The target was an HMA domain-containing protein from Oryza.

Target sequence: MGILVISADLKCCRCKEKLSKILCSLRDKYGIEKTEYEDKDDRVIVRGNFPTDKLRSVIWCKAGRKLIRDIAVVDVWPPPKKPETAGGTTPAPAVANPSARRNGRRYAAQS

Starting nanobody, numbered sequentially along the chain: EVQLVESGGGLVQAGGSLRLSCVASGITISDRLMAWYRQPPGNERDWVATIYEENIMYADSVKGRFTVSRDNAKNTLYLQMNSLEPEDTATYYCWDEEDDIWGQGTLVTVSS

Structure prediction before any mutation:
């Protein structure tokens, strides 16, 4: 299962439409299973069982640098929650932070 | 049948230059996304550069040193490699994205 994170200006309607058409045209050939548009964060998340290096290069070259700022290959998305810094011996007044009790659902830990 | 044939590999000194060719038959390369990949000895195949219409993209490791071009009359894709380093030693392949066809590869060895 491959994941690409595309950085692009999704607030530009024309730019988003062009990118969407490119991804749609590649969907069946490359086995794209899910495309998520995160407009607030200017990201598109592409998931599927595809050769990540090949698909990254194809999307980038078809769209061009005017449309896409970057394409990252990641193993997991969204990123796992980072542990608190300072490794547990910090004298920080940790006020028994209840949010640390966790087991919240995360997508990134799935196989 | 679609066929890609790379040539132009050989032994070259560090700092030198070499031009690779990929002659295509059974397709017209001007309408297609084409790419160069390389496989260093004992390693996986790495992306080098991709060309589609007016867009050309390069891997960071070769940017500024390598140039992709086409000669549509000869149906040939080129890779001009300048300022070669020993780390550029690899078998170089051209790739046709539409039909997912690879050439047989041409070996480039860069000696220091």
């Amino acid at each position: 299962m491959g994941i690409l994170v595309i950085s692009a200006d999704l607030k530009c309607c024309r730019c988003k439409e062009k990118l969407s058409k490119i991804l749609c045209s590649l969907r069946d050939k490359y086995g794209i299973e899910k495309t998520e548009y995160e407009d607030k964060d200017d990201r598109v998340i592409v998931r599927g069982n595809f050769p990540t290096d090949k698909l990254r290069s194809v999307i980038w070259c078809k769209a061009g640098r005017k449309l896409i700022r970057d394409i990252a290959v990641v193993d997991v998305w969204p990123p796992p929650k980072k542990p608190e810094t300072a490794g547990g011996t910090t004298p920080a007044p940790a006020v028994a932070n209840p949010s640390a009790r966790r087991n919240g659902r995360r997508y990134a830990a799935q196989s | 049948e679609v066929q890609l044939v790379e040539s132009g590999g050989g032994l070259v000194q560090a700092g030198g230059s070499l031009r690779l060719s990929c002659v295509a038959s059974g397709i017209t390369i001007s309408d297609r996304l084409m790419a160069w990949y390389r496989q260093p000895p004992g390693n996986e195949r790495d992306w080098v550069a991709t060309i589609y219409e007016e867009n050309i993209m390069y891997a960071d490791s070769v940017k500024g040193r390598f140039t992709v071009s086409r000669d549509n009359a000869k149906n040939t894709l080129y890779l001009q490699m300048n300022s070669l380093e020993p780390e550029d030693t690899a078998t170089y392949y051209c790739w046709d994205e539409e039909d997912d066809i690879w050439g047989q590869g041409t070996l480039v060895t860069v000696s220091s």

All structures and changes in binding reported here were computed, and none was measured.

## Mutant 1: CDR2 and CDR3

With glutamate in place of Ile51, tryptophan in place of Asn55 and leucine in place of Asp99, the binder was predicted to hold the target far less firmly. No reliable complex emerged. Of the three original residues, Asn55 had contributed the most contact, hydrogen-bonding to the backbone of the target's Cys61, but its role could not be isolated. The starting design remained the incumbent.

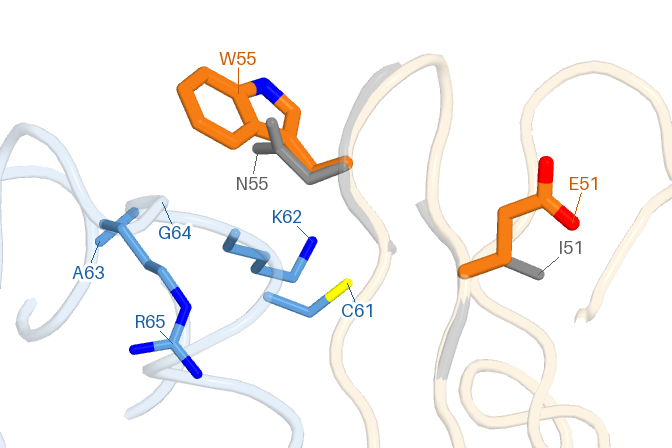
Trp55 and Glu51, overlaid on the earlier pose near target residues Cys61 to Arg65, with old side chains gray, new ones orange and the target's blue. These views use one predicted model apiece and draw its polar contacts as dashes; the text goes by what most predictions agree on, which may be fewer bonds.

## Mutant 2: CDR2

With valine in place of Thr50, phenylalanine in place of Tyr52 and valine in place of Met57, predicted binding improved greatly, giving a new incumbent. Val50 met the target's Ser57 as well as Cys61, Val57 retained the target's Trp60 and Arg65, and Phe52 made only light contact. The pose shifted, and the binder's framework Tyr37 gained hydrogen bonds to the target's Ser57 and Asp53 backbone. Compact nonpolar side chains may have seated the helix better, though no single mutation could be credited.

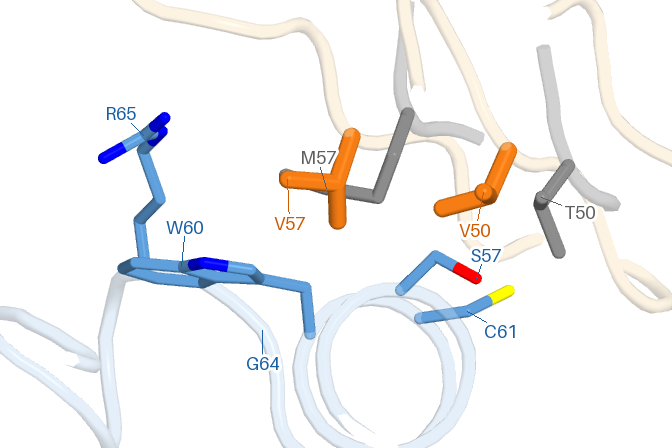
Val57 and Val50 beside the target's Ser57, Trp60, Cys61 and Arg65.

## Mutant 3: CDR2 and CDR3

With tryptophan in place of Phe52, isoleucine in place of Tyr58 and glycine in place of Asp100, predicted affinity fell sharply. The binder could not be placed with confidence. Glycine could not reproduce Asp100's salt bridge to the target's Lys54, and tryptophan added bulk near the helix; either might have contributed.

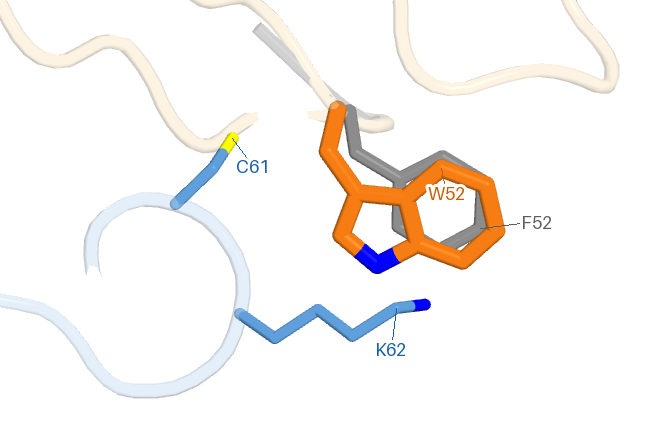
Trp52 near the target's Cys61 and Lys62.

## Mutant 4: CDR2

Given threonine in place of Val50, tyrosine in place of Phe52 and alanine in place of Val57, the binder was expected to grip far more loosely than the incumbent. Its pose was uncertain. This mutant differed from the starting design only at position 57, suggesting that alanine was too short to cover the target's Trp60 and Arg65.

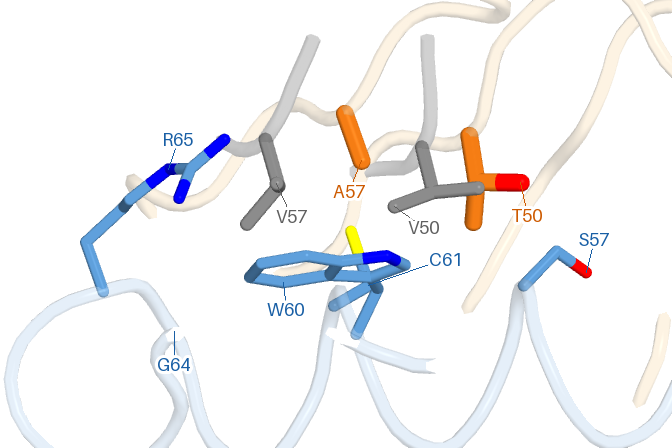
Ala57 and Thr50 near the target's Ser57, Trp60, Cys61 and Arg65.

## Mutant 5: position 55

With glutamine in place of Asn55 in CDR2, the binder was predicted to hold the target more firmly, and it became the incumbent. Asparagine's hydrogen bond to the target's Cys61 backbone gave way to glancing contacts along Cys61, Lys62, Ala63 and Gly64. The longer amide may have followed the helix end better, although such faint contacts hardly explained the gain.

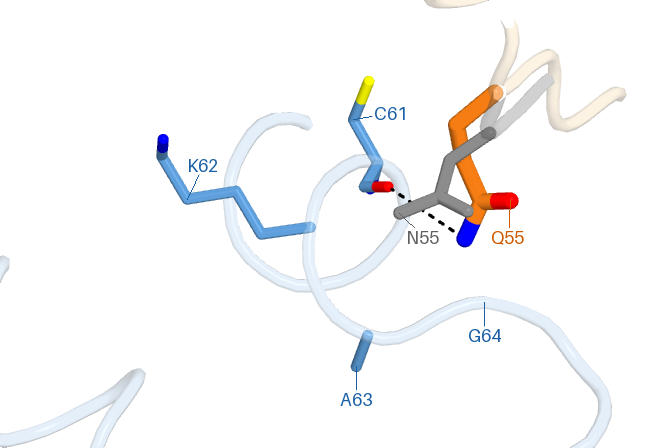
Gln55 alongside target residues Cys61 to Gly64.

## Mutant 6: all three CDRs

With proline in place of Leu33, isoleucine in place of Val50 and methionine in place of Glu97, computed binding weakened greatly. No dependable pose was found. Leu33 had rested against the target's Val58 and Cys61, while Glu97 had formed a salt bridge with its Lys29 and a hydrogen bond with Tyr30. Methionine lacked the carboxylate for these, but was only one possible cause.

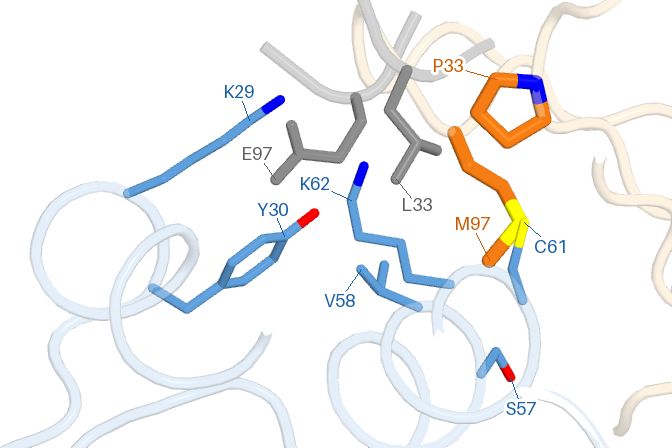
Met97 and Pro33 near the target's Lys29, Tyr30, Val58 and Cys61.

## Mutant 7: CDR2

With glutamate in place of Ile51 and valine in place of Tyr58, predicted affinity fell. Position 51 still only brushed the target's Cys61, and position 58 kept its hydrogen bond to the target's Arg65, as a main-chain bond can when the side chain changes. The contacts did not account for the loss.

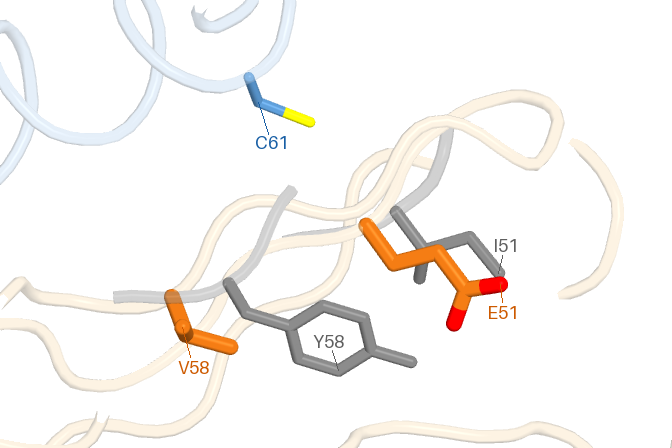
Val58 and Glu51, shown with the target's Cys61.

## Mutant 8: CDR1 and CDR2

Carrying tyrosine in place of Leu33 and asparagine in place of Tyr58, the binder was predicted to grip much more loosely than the incumbent. No convincing complex formed. Tyrosine may have fitted poorly where leucine met the target's Val58 and Cys61, but an effect of Asn58 could not be excluded.

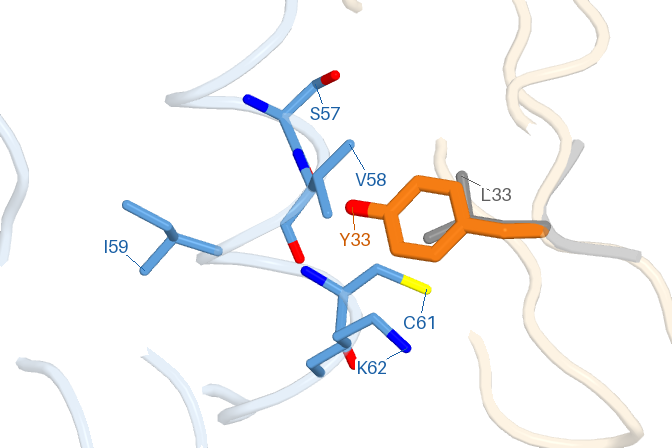
Tyr33, overlaid on the earlier pose near the target's Val58, Cys61 and Lys62.

## Mutant 9: CDR2 and CDR3

With threonine in place of Val50, proline in place of Val57 and aspartate in place of Glu98, the modelled binder held the target far less firmly. Thr50 lost the target's Ser57, and Pro57 exchanged the target's Arg65 for Cys61, while Asp98 preserved the main-chain bond to its Lys29. In the binder's framework, Asp46 lost a salt bridge to the target's Arg56 and Trp47 lost contact with its Trp60, suggesting that the CDR2 changes had disturbed the wider interface.

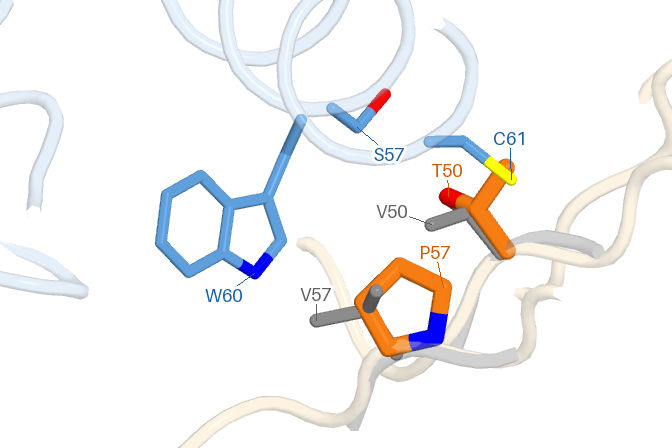
Pro57 and Thr50 near the target's Ser57, Trp60 and Cys61, with the old binder overlaid on the new pose.

## Mutant 10: position 99

With tyrosine in place of Asp99 in CDR3, predicted binding weakened. Neither residue touched the target consistently. The binder's Glu97 lost contact with the target's Val58, while its Leu33 gained the target's Lys62. The effect was presumably indirect, perhaps through loop shape or the removal of negative charge near a lysine-rich surface.

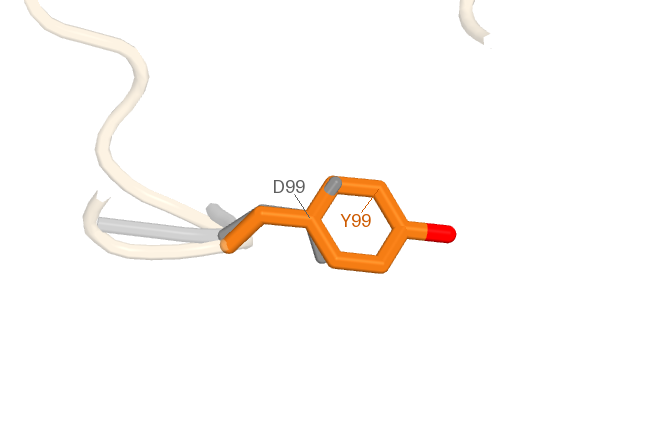
Tyr99, with no target residue close enough to be drawn.

## Mutant 11: position 50

With asparagine in place of Val50, computed affinity dropped steeply. The mutant had no trustworthy pose. Valine had fitted against the target's Ser57 and Cys61, a turn apart on the helix, and a polar amide was probably ill suited to burial there.

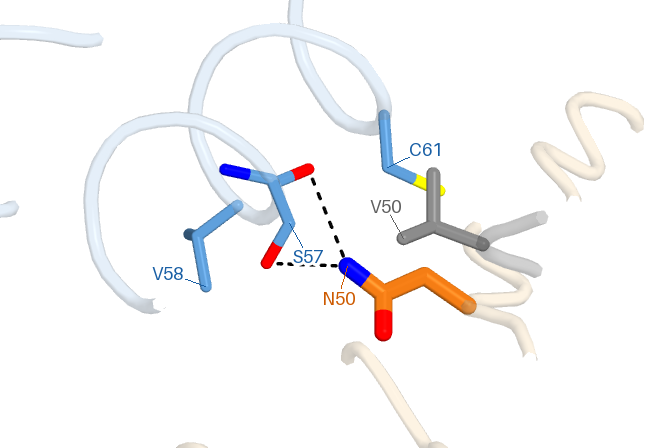
Asn50 near the target's Ser57, Val58 and Cys61.

## Mutant 12: CDR2 and CDR3

Given isoleucine in place of Val50, proline in place of Phe52 and leucine in place of Glu98, the binder was expected to grip far more loosely than the incumbent. Its placement was unresolved. Glu98 had bonded to the target's Lys29 through its main chain, which leucine could in principle also do, so crowding or distortion in CDR2 seemed the likelier cause.

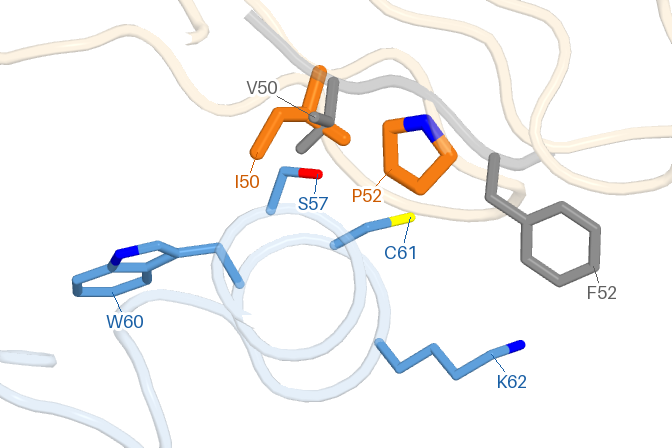
Ile50 and Pro52 near the target's Ser57, Trp60, Cys61 and Lys62.

## Mutant 13: position 50

With isoleucine alone in place of Val50, the binder was predicted to hold the target much less firmly. One extra methylene left no credible pose, implying little spare room against the target's Ser57 and Cys61. This mutation could by itself have accounted for mutants 6 and 12, so those said little about their other mutations.

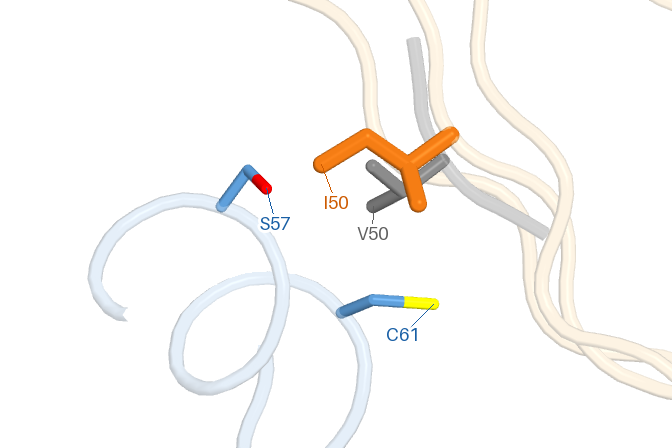
Ile50 beside the target's Ser57 and Cys61.

## Mutant 14: position 95

With glutamine in place of Trp95 in CDR3, modelled binding weakened severely. No reliable arrangement was obtained. The indole had lain against the target's Lys54 and Val58, and a smaller, polar side chain presumably could not supply that broad nonpolar surface.

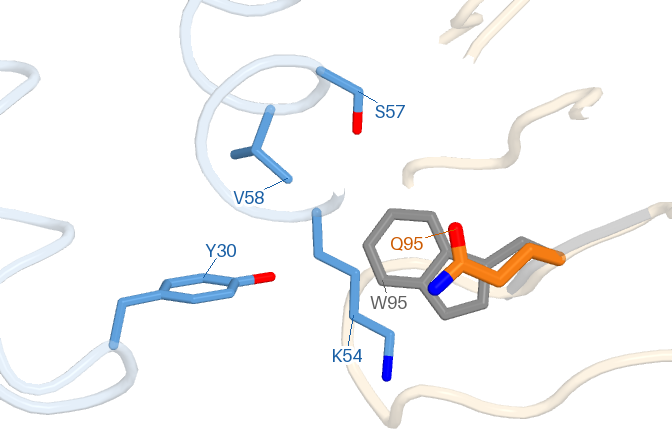
Gln95, overlaid on the earlier pose near the target's Tyr30, Lys54, Ser57 and Val58.

## Mutant 15: CDR1 and CDR2

With asparagine in place of Leu33, threonine in place of Phe52 and asparagine in place of Tyr58, predicted affinity fell markedly. The complex was poorly defined. Three large side chains had become small and polar; losing leucine's cover over the target's Val58 and Cys61 was a plausible, though unisolated, cause.

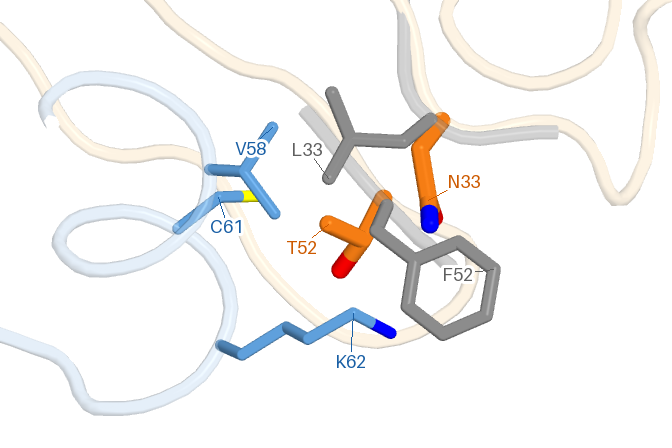
Asn33 and Thr52, overlaid on the earlier pose near the target's Val58, Cys61 and Lys62.

## Mutant 16: CDR1 and CDR3

Carrying asparagine in place of Leu33 and glycine in place of Glu98, the binder was predicted to grip far more loosely than the incumbent. Again the pose was indeterminate. The result fitted a need for leucine against the target's Val58, although glycine might also have loosened the loop that bonded to its Lys29.

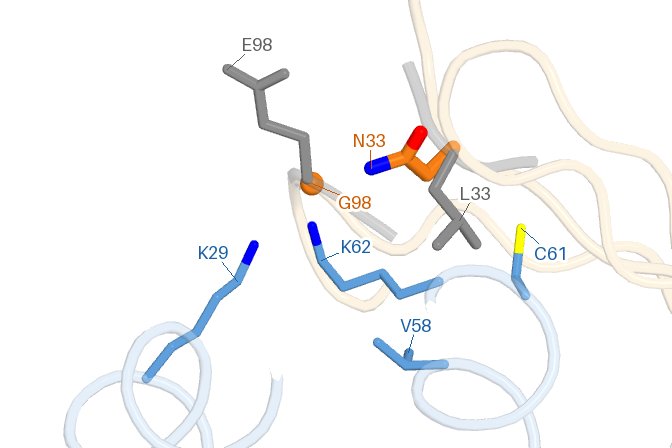
Asn33 and Gly98 near the target's Lys29, Val58, Cys61 and Lys62.

## Mutant 17: CDR2

With phenylalanine in place of Ile51 and asparagine in place of Phe52, the binder was predicted to hold the target more firmly, and it replaced the incumbent. Phe51 remained marginal to the interface, whereas Asn52 settled against the target's Cys61, which Phe52 had only grazed. The binder's Leu33 and Gln55 gained, respectively, a contact and a backbone hydrogen bond with the target's Lys62. The pair may have let CDR2 approach more closely, but their contributions were not separated.

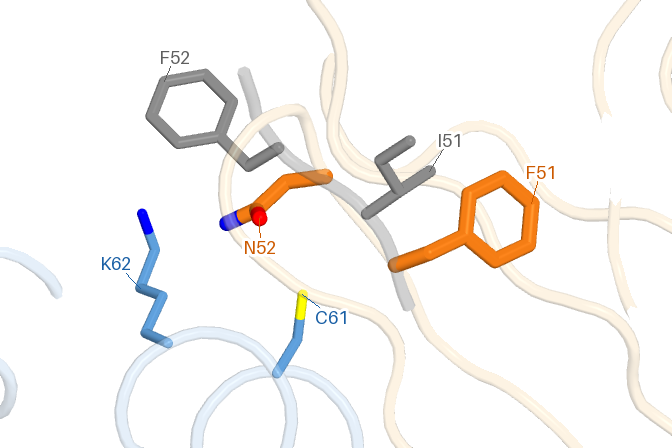
Asn52 and Phe51 near the target's Cys61 and Lys62.

## What the predictions favored

Mutant 17 was the best design overall, with a confidently modelled interface and far stronger predicted binding than the starting nanobody. It carried Val50, Phe51, Asn52, Gln55 and Val57, all in CDR2.

Final sequence: EVQLVESGGGLVQAGGSLRLSCVASGITISDRLMAWYRQPPGNERDWVAVFNEEQIVYADSVKGRFTVSRDNAKNTLYLQMNSLEPEDTATYYCWDEEDDIWGQGTLVTVSS

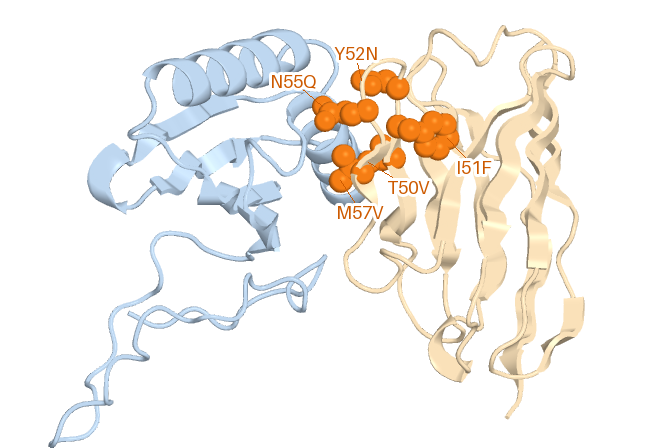
The final complex, with the target pale blue, the binder pale orange and side chains differing from the start as orange spheres.

The predictions favored closely fitting nonpolar side chains along the target's helix from Lys54 to Lys62. On the binder, the clearest cases were valine at position 50 and tryptophan at 95. Leu33 and Val57 appeared to serve similarly, although both positions were varied only alongside others. At the helix end, glutamine was preferred to asparagine at 55, and Asn52 was favored together with Phe51.

Around this core, the binder's Asp46, Asp60, Glu97 and Asp100 paired with the target's Arg56, Arg65, Lys29 and Lys54, respectively, while its Tyr37 supplied hydrogen bonds and its Trp47 and Trp102 added packing. None of these was mutated alone. The predictions argued for preserving this acidic rim, and against a larger or amide side chain at 50, a smaller polar one at 95, tyrosine at 99 and, more tentatively, replacing Leu33 or shortening position 57 to alanine.